Side-chain substitutions in a minibinder against a YaeQ family protein

The site on this YaeQ family protein, from an unclassified Mesosutterella, poses a mixed chemical problem. Its strands and loops present nonpolar surfaces among charged side chains and exposed backbone, so a binder must cover the former while finding partners for any polar groups it buries. The starting design is a 71-residue minibinder that meets the site with two helices.

Target sequence: MALGSTIYKVELDISDLDRSYYASHSLTVARHPSETESRLMLRLLAFSLWGSPTLRFIDGLSRDGEPALMDVDDTGWTSRWIELGVPAVKLVRKAAGRSSKVIVLSYGESRISQWWQSGRADFEKVGRLGVYWISDDELAALAGLCGRHMRLAVTVQDKIAYVADALGHNIEIDVKTLKTPRAD

Starting binder sequence: MSDSDDDSEKREIKRILRSILMFVRQLILRLYDELEAVGPDSEEARRIREMLRILRSIEQEILAMLRALSQ

A model of the two together, with the target as the first chain:
Amino acid sequence: MALGSTIYKVELDISDLDRSYYASHSLTVARHPSETESRLMLRLLAFSLWGSPTLRFIDGLSRDGEPALMDVDDTGWTSRWIELGVPAVKLVRKAAGRSSKVIVLSYGESRISQWWQSGRADFEKVGRLGVYWISDDELAALAGLCGRHMRLAVTVQDKIAYVADALGHNIEIDVKTLKTPRAD
Amino acid sequence: MSDSDDDSEKREIKRILRSILMFVRQLILRLYDELEAVGPDSEEARRIREMLRILRSIEQEILAMLRALSQ
Repeated sequence: MALGSTIYKVELDISDLDRSYYASHSLTVARHPSETESRLMLRLLAFSLWGSPTLRFIDGLSRDGEPALMDVDDTGWTSRWIELGVPAVKLVRKAAGRSSKVIVLSYGESRISQWWQSGRADFEKVGRLGVYWISDDELAALAGLCGRHMRLAVTVQDKIAYVADALGHNIEIDVKTLKTPRAD
Repeated sequence: MSDSDDDSEKREIKRILRSILMFVRQLILRLYDELEAVGPDSEEARRIREMLRILRSIEQEILAMLRALSQ
């Protein structure tokens, strides 16, 4: 028997002082039964950090080779390809050939260490690639905000995401950098 | 030394402004929840929208101050 996806409604208010992005988004996000609430909330964090009027979720755990979020410019070209987790070097190279920027937001501290150590030389050759991560405690705090109907306000300054909800919770997420993309 | 003191003062002001901003934003979020629970043409809805207008104005001022302090 196939289990259906769970639908989440999110009112997300973004004030990103690092990139001067200020917008309110009304989002409908599907969570596949195999996707954790932690990963869902990480998708919302990625949207907050790199959101735009055209950034979209690729819902569920889609087929290999699809991003978690993608952004498309006015010409139909993929401006940003966003991966969550610890994608293989092959996937990152593929994404870099098909988009202007590749962003990886990693979680799971133990597997991040192994993944980065193993692939570092190859990842560092990908100029379009940015690699960021958050701690296990930060992901757990973020996951604690999860609900079927969420109102979230995210302020970003100095690479720290300050997340507030309508229930009085406040969390801080220090978005750590393993690799910065080269400008072009 | 005065450059170092100026940077330290800016960081402290930013910290205070962020704290106030988070509080103001929590109030705004709670008021949107309350607004959904009342009739759209009710006296309560009118009062909530007025409070939201004031809080959004304060929010905008804090964001402007934070932008001015960013380099």

The binder's first helix supplies most of the interface, from Lys14 to Glu36, and its second contributes from Arg56 to Ser70. Every structure and binding outcome here comes from computational prediction rather than measurement. All substitutions are in the binder, and each mutant is built from and compared with the working design, the best so far.

1. Entry for the Arg30→Lys, Glu59→Asp mutant. Predicted verdict: an equivalent binder. Position 30 stays positive and still only grazes target Ala166. Shortening residue 59 withdraws a negative charge from beside target Asp13, but binder Arg56 loses its salt bridge to that aspartate. The two effects may cancel, and the starting design is kept.

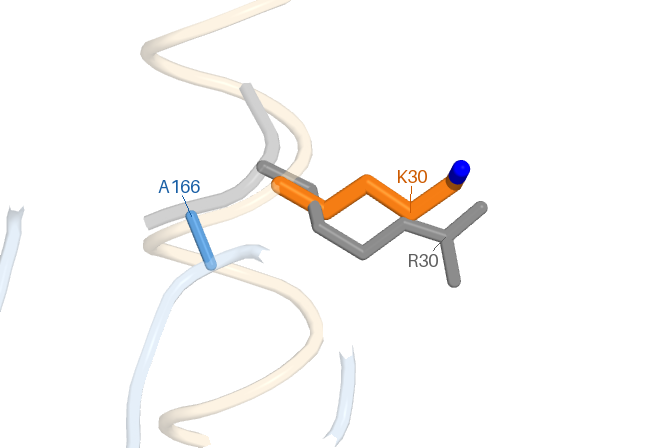
Arg30→Lys beside target Ala166, with the old side chain gray, the new one orange and target residues blue. The close-ups each come from a single predicted structure, whose polar contacts are dashed; some don't hold up in repeat predictions, and the text doesn't count them.

2. The interaction made by the Arg11→Lys, Gln26→Asn mutant is predicted to gain greatly in strength. Position 11 has no lasting target contact in either form. Asn26, one methylene shorter than glutamine, still lies against target Gly168 and hydrogen-bonds to Asn170 and the His169 backbone, while its other backbone partner shifts from Gly168 to Asp165. Binder Arg67 also gains contact with target Leu17. The shorter amide probably fits this turn better, though its effect is not isolated. Both substitutions enter the working design.

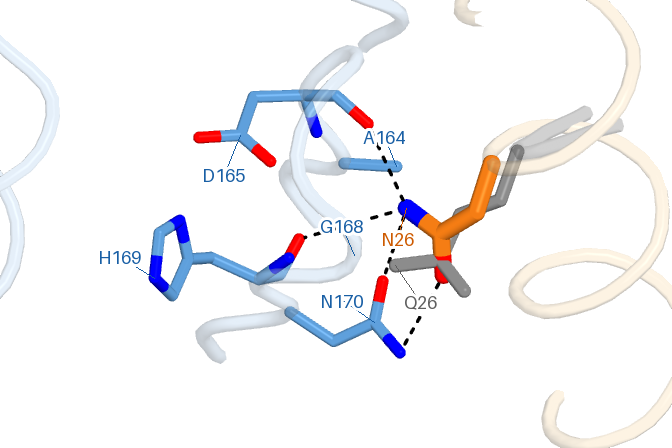
Gln26→Asn with target Ala164, Asp165, Gly168, His169 and Asn170.

3. Introducing Met22→Phe and Glu59→Asn decreases predicted affinity. Flexible Met22 lies across target Tyr162, Val163, Ala164 and Asn170, whereas the rigid ring gives up Val163 and reaches Glu172. Binder Asn26 loses its bond to the target His169 backbone. Asn59 removes the like charge near target Asp13, but the salt bridge from binder Arg56 disappears again. Either substitution could be responsible, and neither is kept.

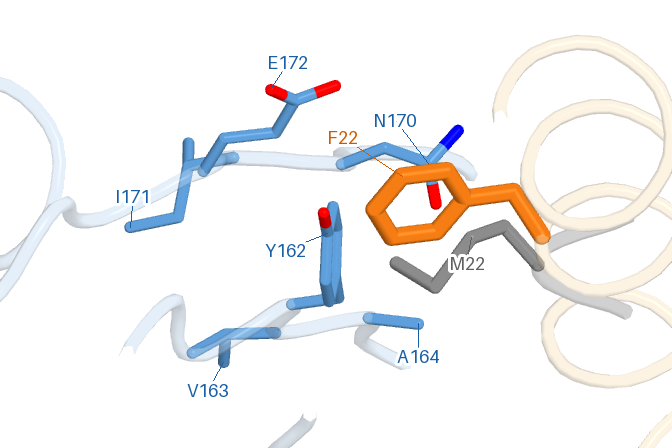
Met22→Phe with target Tyr162, Val163, Ala164, Asn170 and Glu172.

4. As for Met22→Phe with Leu66→Tyr, the binder is expected to bind far worse. It cannot be placed reliably on the target, so its new contacts are unknown. In the working design, Met22 covers the patch around target Tyr162 and Leu66 makes a backbone hydrogen bond with target Gln157. Two added rings may be too bulky for that arrangement.

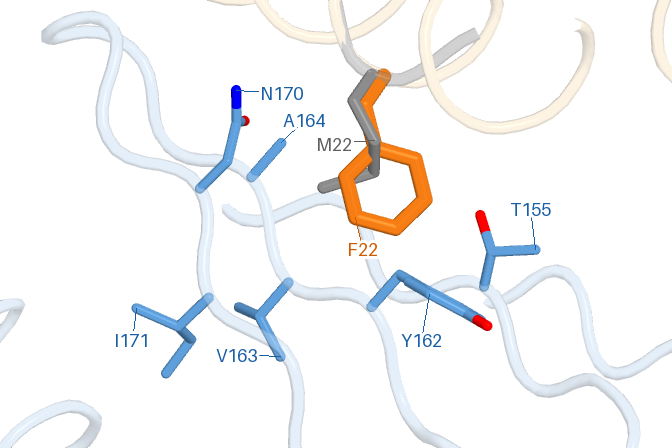
Met22→Phe laid onto the working design's pose, near target Tyr162, Val163, Ala164 and Asn170.

5. Looking at Arg30→Ala, Glu59→Tyr and Leu66→Gly, the computed verdict is strongly unfavorable. No dependable binding geometry emerges. Previously, Arg30 only skims target Ala166 and Leu167, Glu59 sits near target Asp13, and Leu66 lies by target Gln157. Glycine may destabilize the second helix and tyrosine may crowd the interface, but the causes cannot be separated.

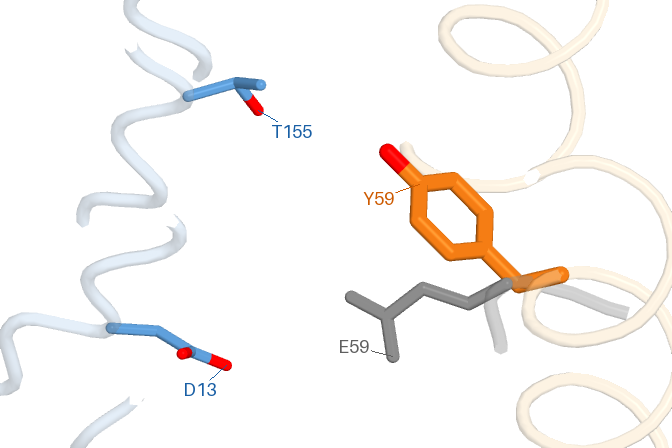
Glu59→Tyr laid onto the working design's pose, near target Asp13 and Thr155.

6. Entry for the Met22→Phe, Arg25→Val, Arg30→Tyr mutant. Predicted verdict: a severely impaired binder. Its position on the target is uncertain. Valine cannot replace the hydrogen bonds from Arg25 to target Ser15 and Thr155, and its branched side chain is less comfortable in a helix. Replacing Met22 at the same time plausibly adds to the cost.

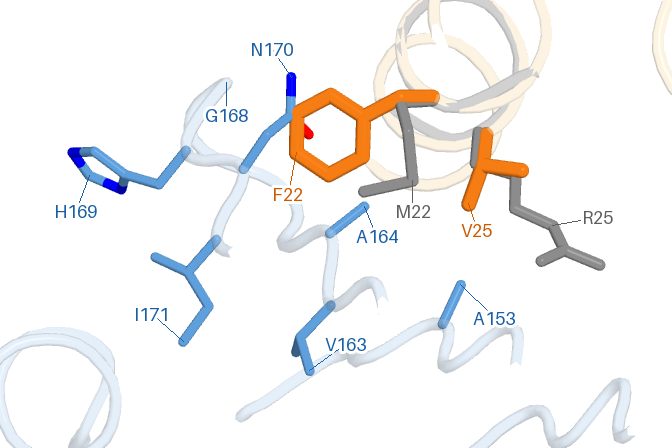
Met22→Phe and Arg25→Val laid onto the working design's pose, near target Ala153, Val163, Ala164 and Asn170.

7. The interaction made by the Met22→Ala, Asn26→Gln, Leu63→Ser mutant loses much of its predicted strength. The modelled complex is too uncertain to supply new contacts. Alanine removes most of the side chain covering target Tyr162 through Ala164, glutamine reverses the earlier shortening, and serine replaces a leucine resting on target Ser15. Lost packing on both helices is a likely contributor.

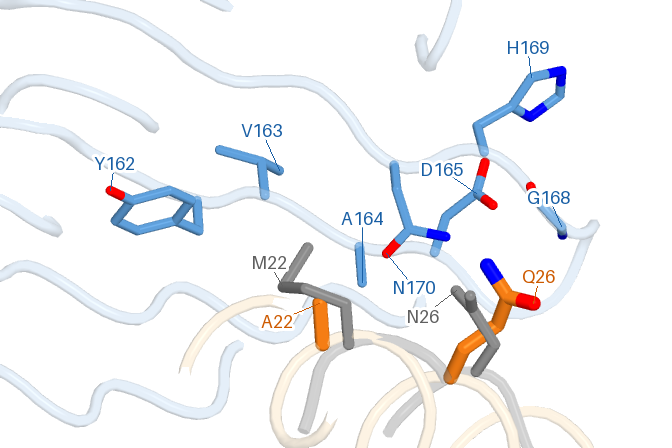
Asn26→Gln and Met22→Ala with target Tyr162 through Asp165 and Gly168 through Asn170.

8. Introducing Lys14→Arg, Arg25→Tyr and Asp33→Phe greatly increases predicted affinity. Phe33 trades a salt bridge with target Arg151 for packing against His149, Arg151 and Ala166. Tyr25 keeps the hydrogen bond to target Ser15 and contact with Ala153, but drops the bond to Thr155. Arg14 only brushes target Gln157 and Asp158, losing lysine's salt bridge to the latter. Elsewhere, binder Leu29 gains target Ala153, binder Arg67 bonds to target Tyr22, and binder Glu59 no longer crowds target Asp13, although binder Asn26 loses target His169. Aromatic coverage seems to outweigh the lost polar interactions, but no single substitution can take the credit. All three enter the working design.

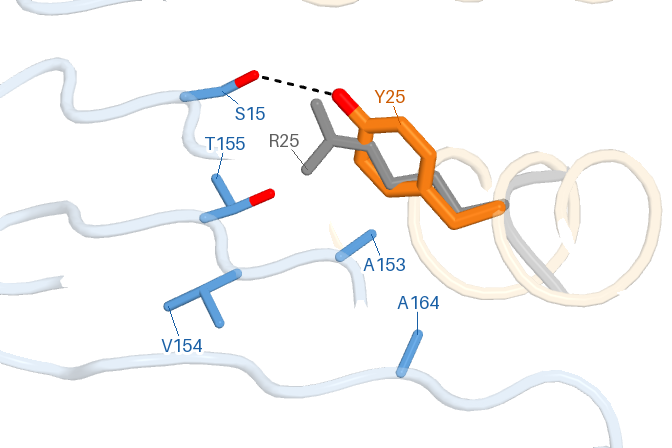
Arg25→Tyr with target Ser15, Ala153, Val154, Thr155 and Ala164.

9. As for Leu29→Phe with Tyr32→Leu, the binder is modelled as binding far worse. Phe29 meets the same target residues as leucine, namely Arg151, Leu152, Ala153, Asp165 and Ala166, and Leu32 still touches Arg151. However, binder Met22 loses target Val163 and Ala164, and binder Phe33 loses target Arg151. The larger residue at 29 may prop the helix away from the surface, a cost that a new salt bridge from binder Arg14 to target Asp158 apparently cannot repay.

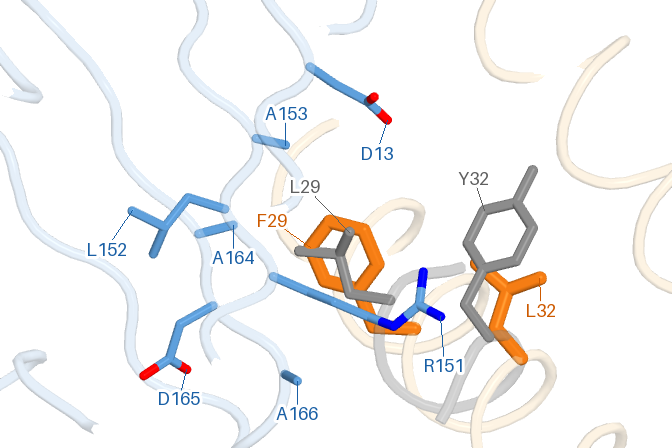
Leu29→Phe and Tyr32→Leu with target Arg151, Leu152, Ala153, Asp165 and Ala166.

10. Looking at Arg18→Ile, Tyr32→Leu and Leu66→Val, the predicted verdict is neutral. Ile18 touches target Gln157 and Tyr162 without arginine's hydrogen bonds, Leu32 keeps target Arg151, and Val66 settles against target Leu17. Binder Arg14 and Arg15 gain salt bridges to target Asp158 and Glu172, respectively, and binder Asn26 regains target His169, while binder Leu63 leaves target Ser15. Gains and losses appear to balance, and the working design stands. Tolerance of Leu32 here points toward Phe29 as the previous mutant's problem.

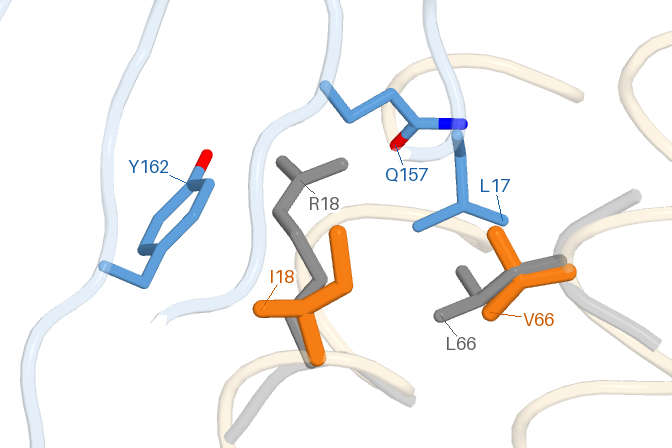
Arg18→Ile and Leu66→Val with target Leu17, Gln157 and Tyr162.

11. Entry for the Leu29→Val, Tyr32→Gln, Arg56→Leu mutant. Predicted verdict: a much weaker binder. The shorter Val29 no longer reaches target Leu152 or Ala153, and Leu56 forfeits the salt bridge to target Asp13. New hydrogen bonds, from Gln32 to target Arg151 and from binder Tyr25 to target Thr155, seem insufficient to offset the lost packing and charge pairing.

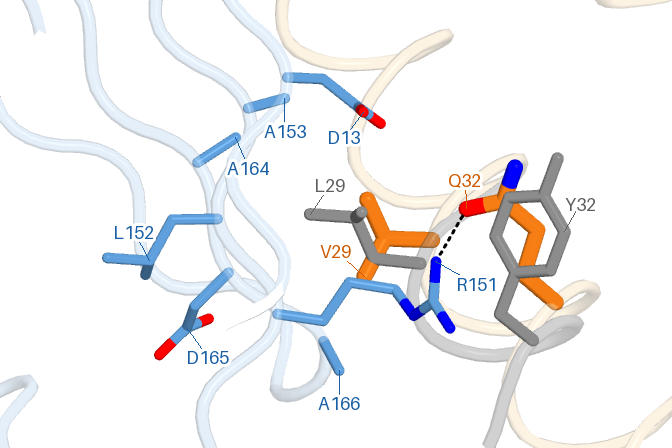
Leu29→Val and Tyr32→Gln with target Asp13, Arg151, Leu152, Ala153 and Ala166.

12. The interaction made by the Asn26→Lys, Arg30→Glu, Phe33→Glu mutant is computed to weaken sharply. Lys26 stays against target Gly168 but loses the amide's bonds to Asn170 and the Asp165 backbone. Glu30 remains peripheral. Glu33 makes only glancing contact with target Arg151 and Ala166, forming no salt bridge in return for the missing ring. Binder Leu29 also loses target Ala153. Positions 26 and 33 probably share the blame.

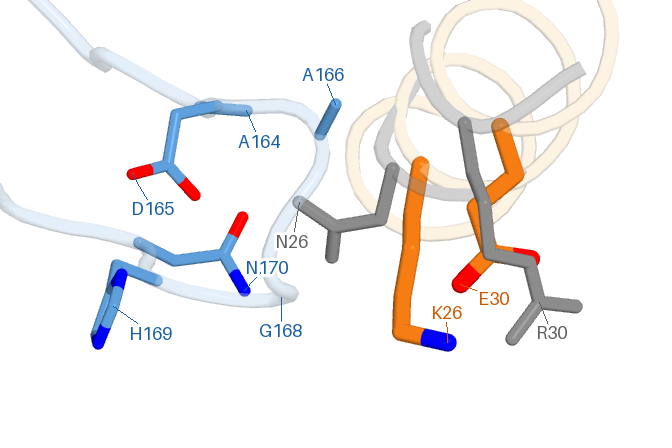
Asn26→Lys and Arg30→Glu with target Asp165, Ala166, Gly168 and Asn170.

13. Introducing Leu29→Phe and Leu66→Ile greatly decreases predicted affinity. The binder adopts a different pose, with Phe29 against target Glu109, Ile112, Ser113, Trp133 and Leu178. Position 66 goes from light contact with target Leu17 and Gln157 to nothing persistent. The move is consistent with phenylalanine fitting poorly where Leu29 sits.

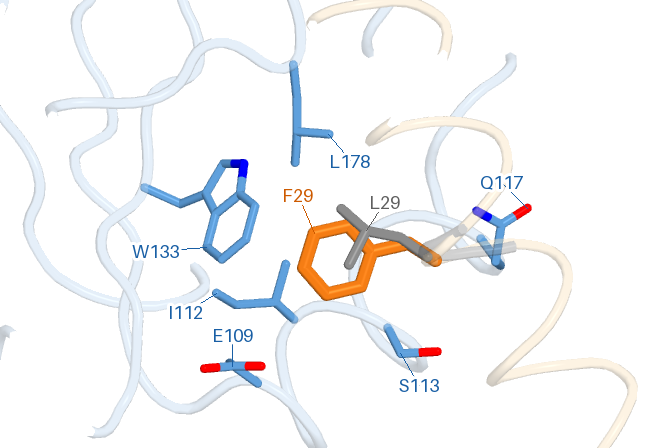
Leu29→Phe, with the old binder laid onto the new pose, near target Glu109, Ile112, Ser113, Trp133 and Leu178.

14. As for Arg18→Lys, Leu21→Ile and Phe33→Met, the binder is expected to bind much more weakly. No trustworthy placement is found. Although charge and hydrophobic character are preserved, lysine may miss arginine's bonds to target Gln157 and Tyr162, isoleucine changes the shape facing target Thr155, and methionine offers no flat ring to target His149 and Arg151. Their individual costs are unresolved.

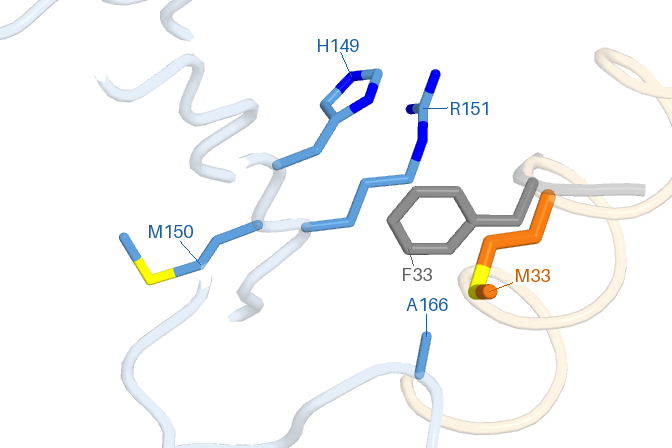
Phe33→Met laid onto the working design's pose, near target His149, Met150, Arg151 and Ala166.

15. Looking at Met22→Leu, Leu29→Phe and Glu36→Lys, the modelled verdict is heavily unfavorable. The binder again leaves its site: Leu22 meets target Glu124 and Lys179, Phe29 lies in the patch around target Trp116 and Trp133, and Lys36 pairs with target Glu109. In the original pose, lysine would put a positive charge beside target Arg151, the salt-bridge partner of Glu36. That may compound a poor fit of Phe29.

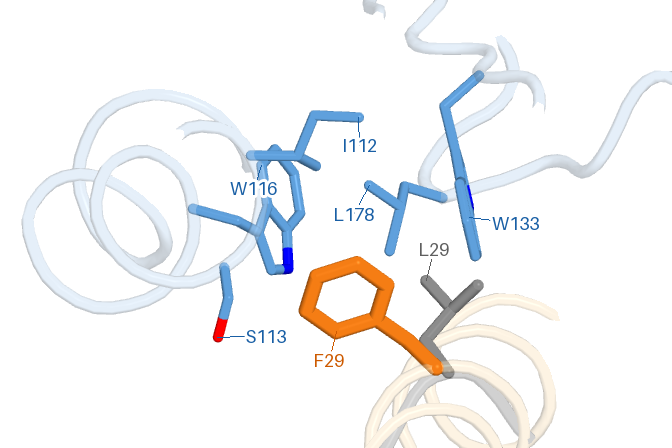
Leu29→Phe, with the old binder laid onto the new pose, near target Ile112, Ser113, Trp116, Trp133 and Leu178.

16. Entry for the Asn26→Ser, Phe33→His, Ser70→Thr mutant. Predicted verdict: a greatly impaired binder. Its orientation is unresolved. Serine is probably too short to link target Asp165 and Asn170, histidine is a more polar cover for target His149 and Arg151, and threonine may disturb Ser70's hydrogen bond to target Gln157. None is kept.

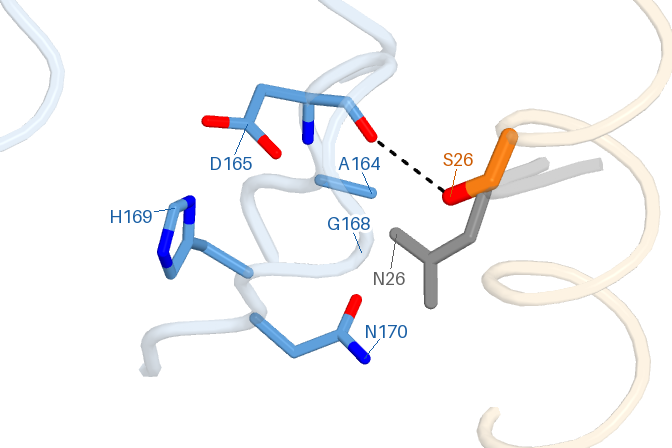
Asn26→Ser with target Ala164, Asp165, Gly168, His169 and Asn170.

The best design overall is mutant 8, carrying Arg11→Lys, Lys14→Arg, Arg25→Tyr, Gln26→Asn and Asp33→Phe. It is predicted to bind far better than the starting design, with a confidently modelled interface.

Final binder sequence: MSDSDDDSEKKEIRRILRSILMFVYNLILRLYFELEAVGPDSEEARRIREMLRILRSIEQEILAMLRALSQ

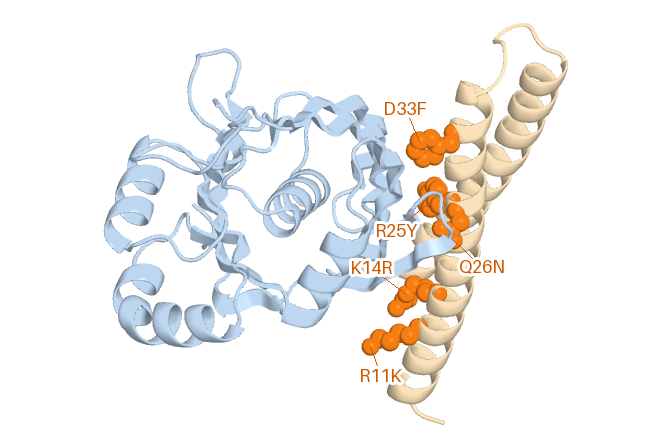
The final complex, with the target pale blue, the binder pale orange and side chains that differ from the start as orange spheres.

The predictions favor a first helix that combines close packing with precisely placed hydrogen bonds. Its center is flexible Met22 across target Tyr162 through Ala164, the short amide of Asn26 between target Asn170 and the Asp165 backbone, and medium-sized Leu29 against target Arg151 through Ala153. Tyr25 beside target Ser15 and Phe33 over target His149 and Arg151 are also favored, though their benefit is seen only together and alongside Arg14.

Around this center, the favored design pairs binder Glu36 with target Arg151 and binder Arg56 with target Asp13. Binder Leu63, Arg67 and Ser70 add support around target Ser15, Leu17, Tyr22 and Gln157. Binder positions 18, 32 and 66 appear more forgiving, jointly accepting isoleucine, leucine and valine.

Because every mutant combines substitutions, the warnings are inferences. The predictions disfavor phenylalanine or valine at binder position 29, replacing Met22, giving up asparagine at 26, and exchanging Phe33 for a charged, more polar or flexible side chain. At these central positions, they favor matching the side chain's size and shape as well as its chemical class.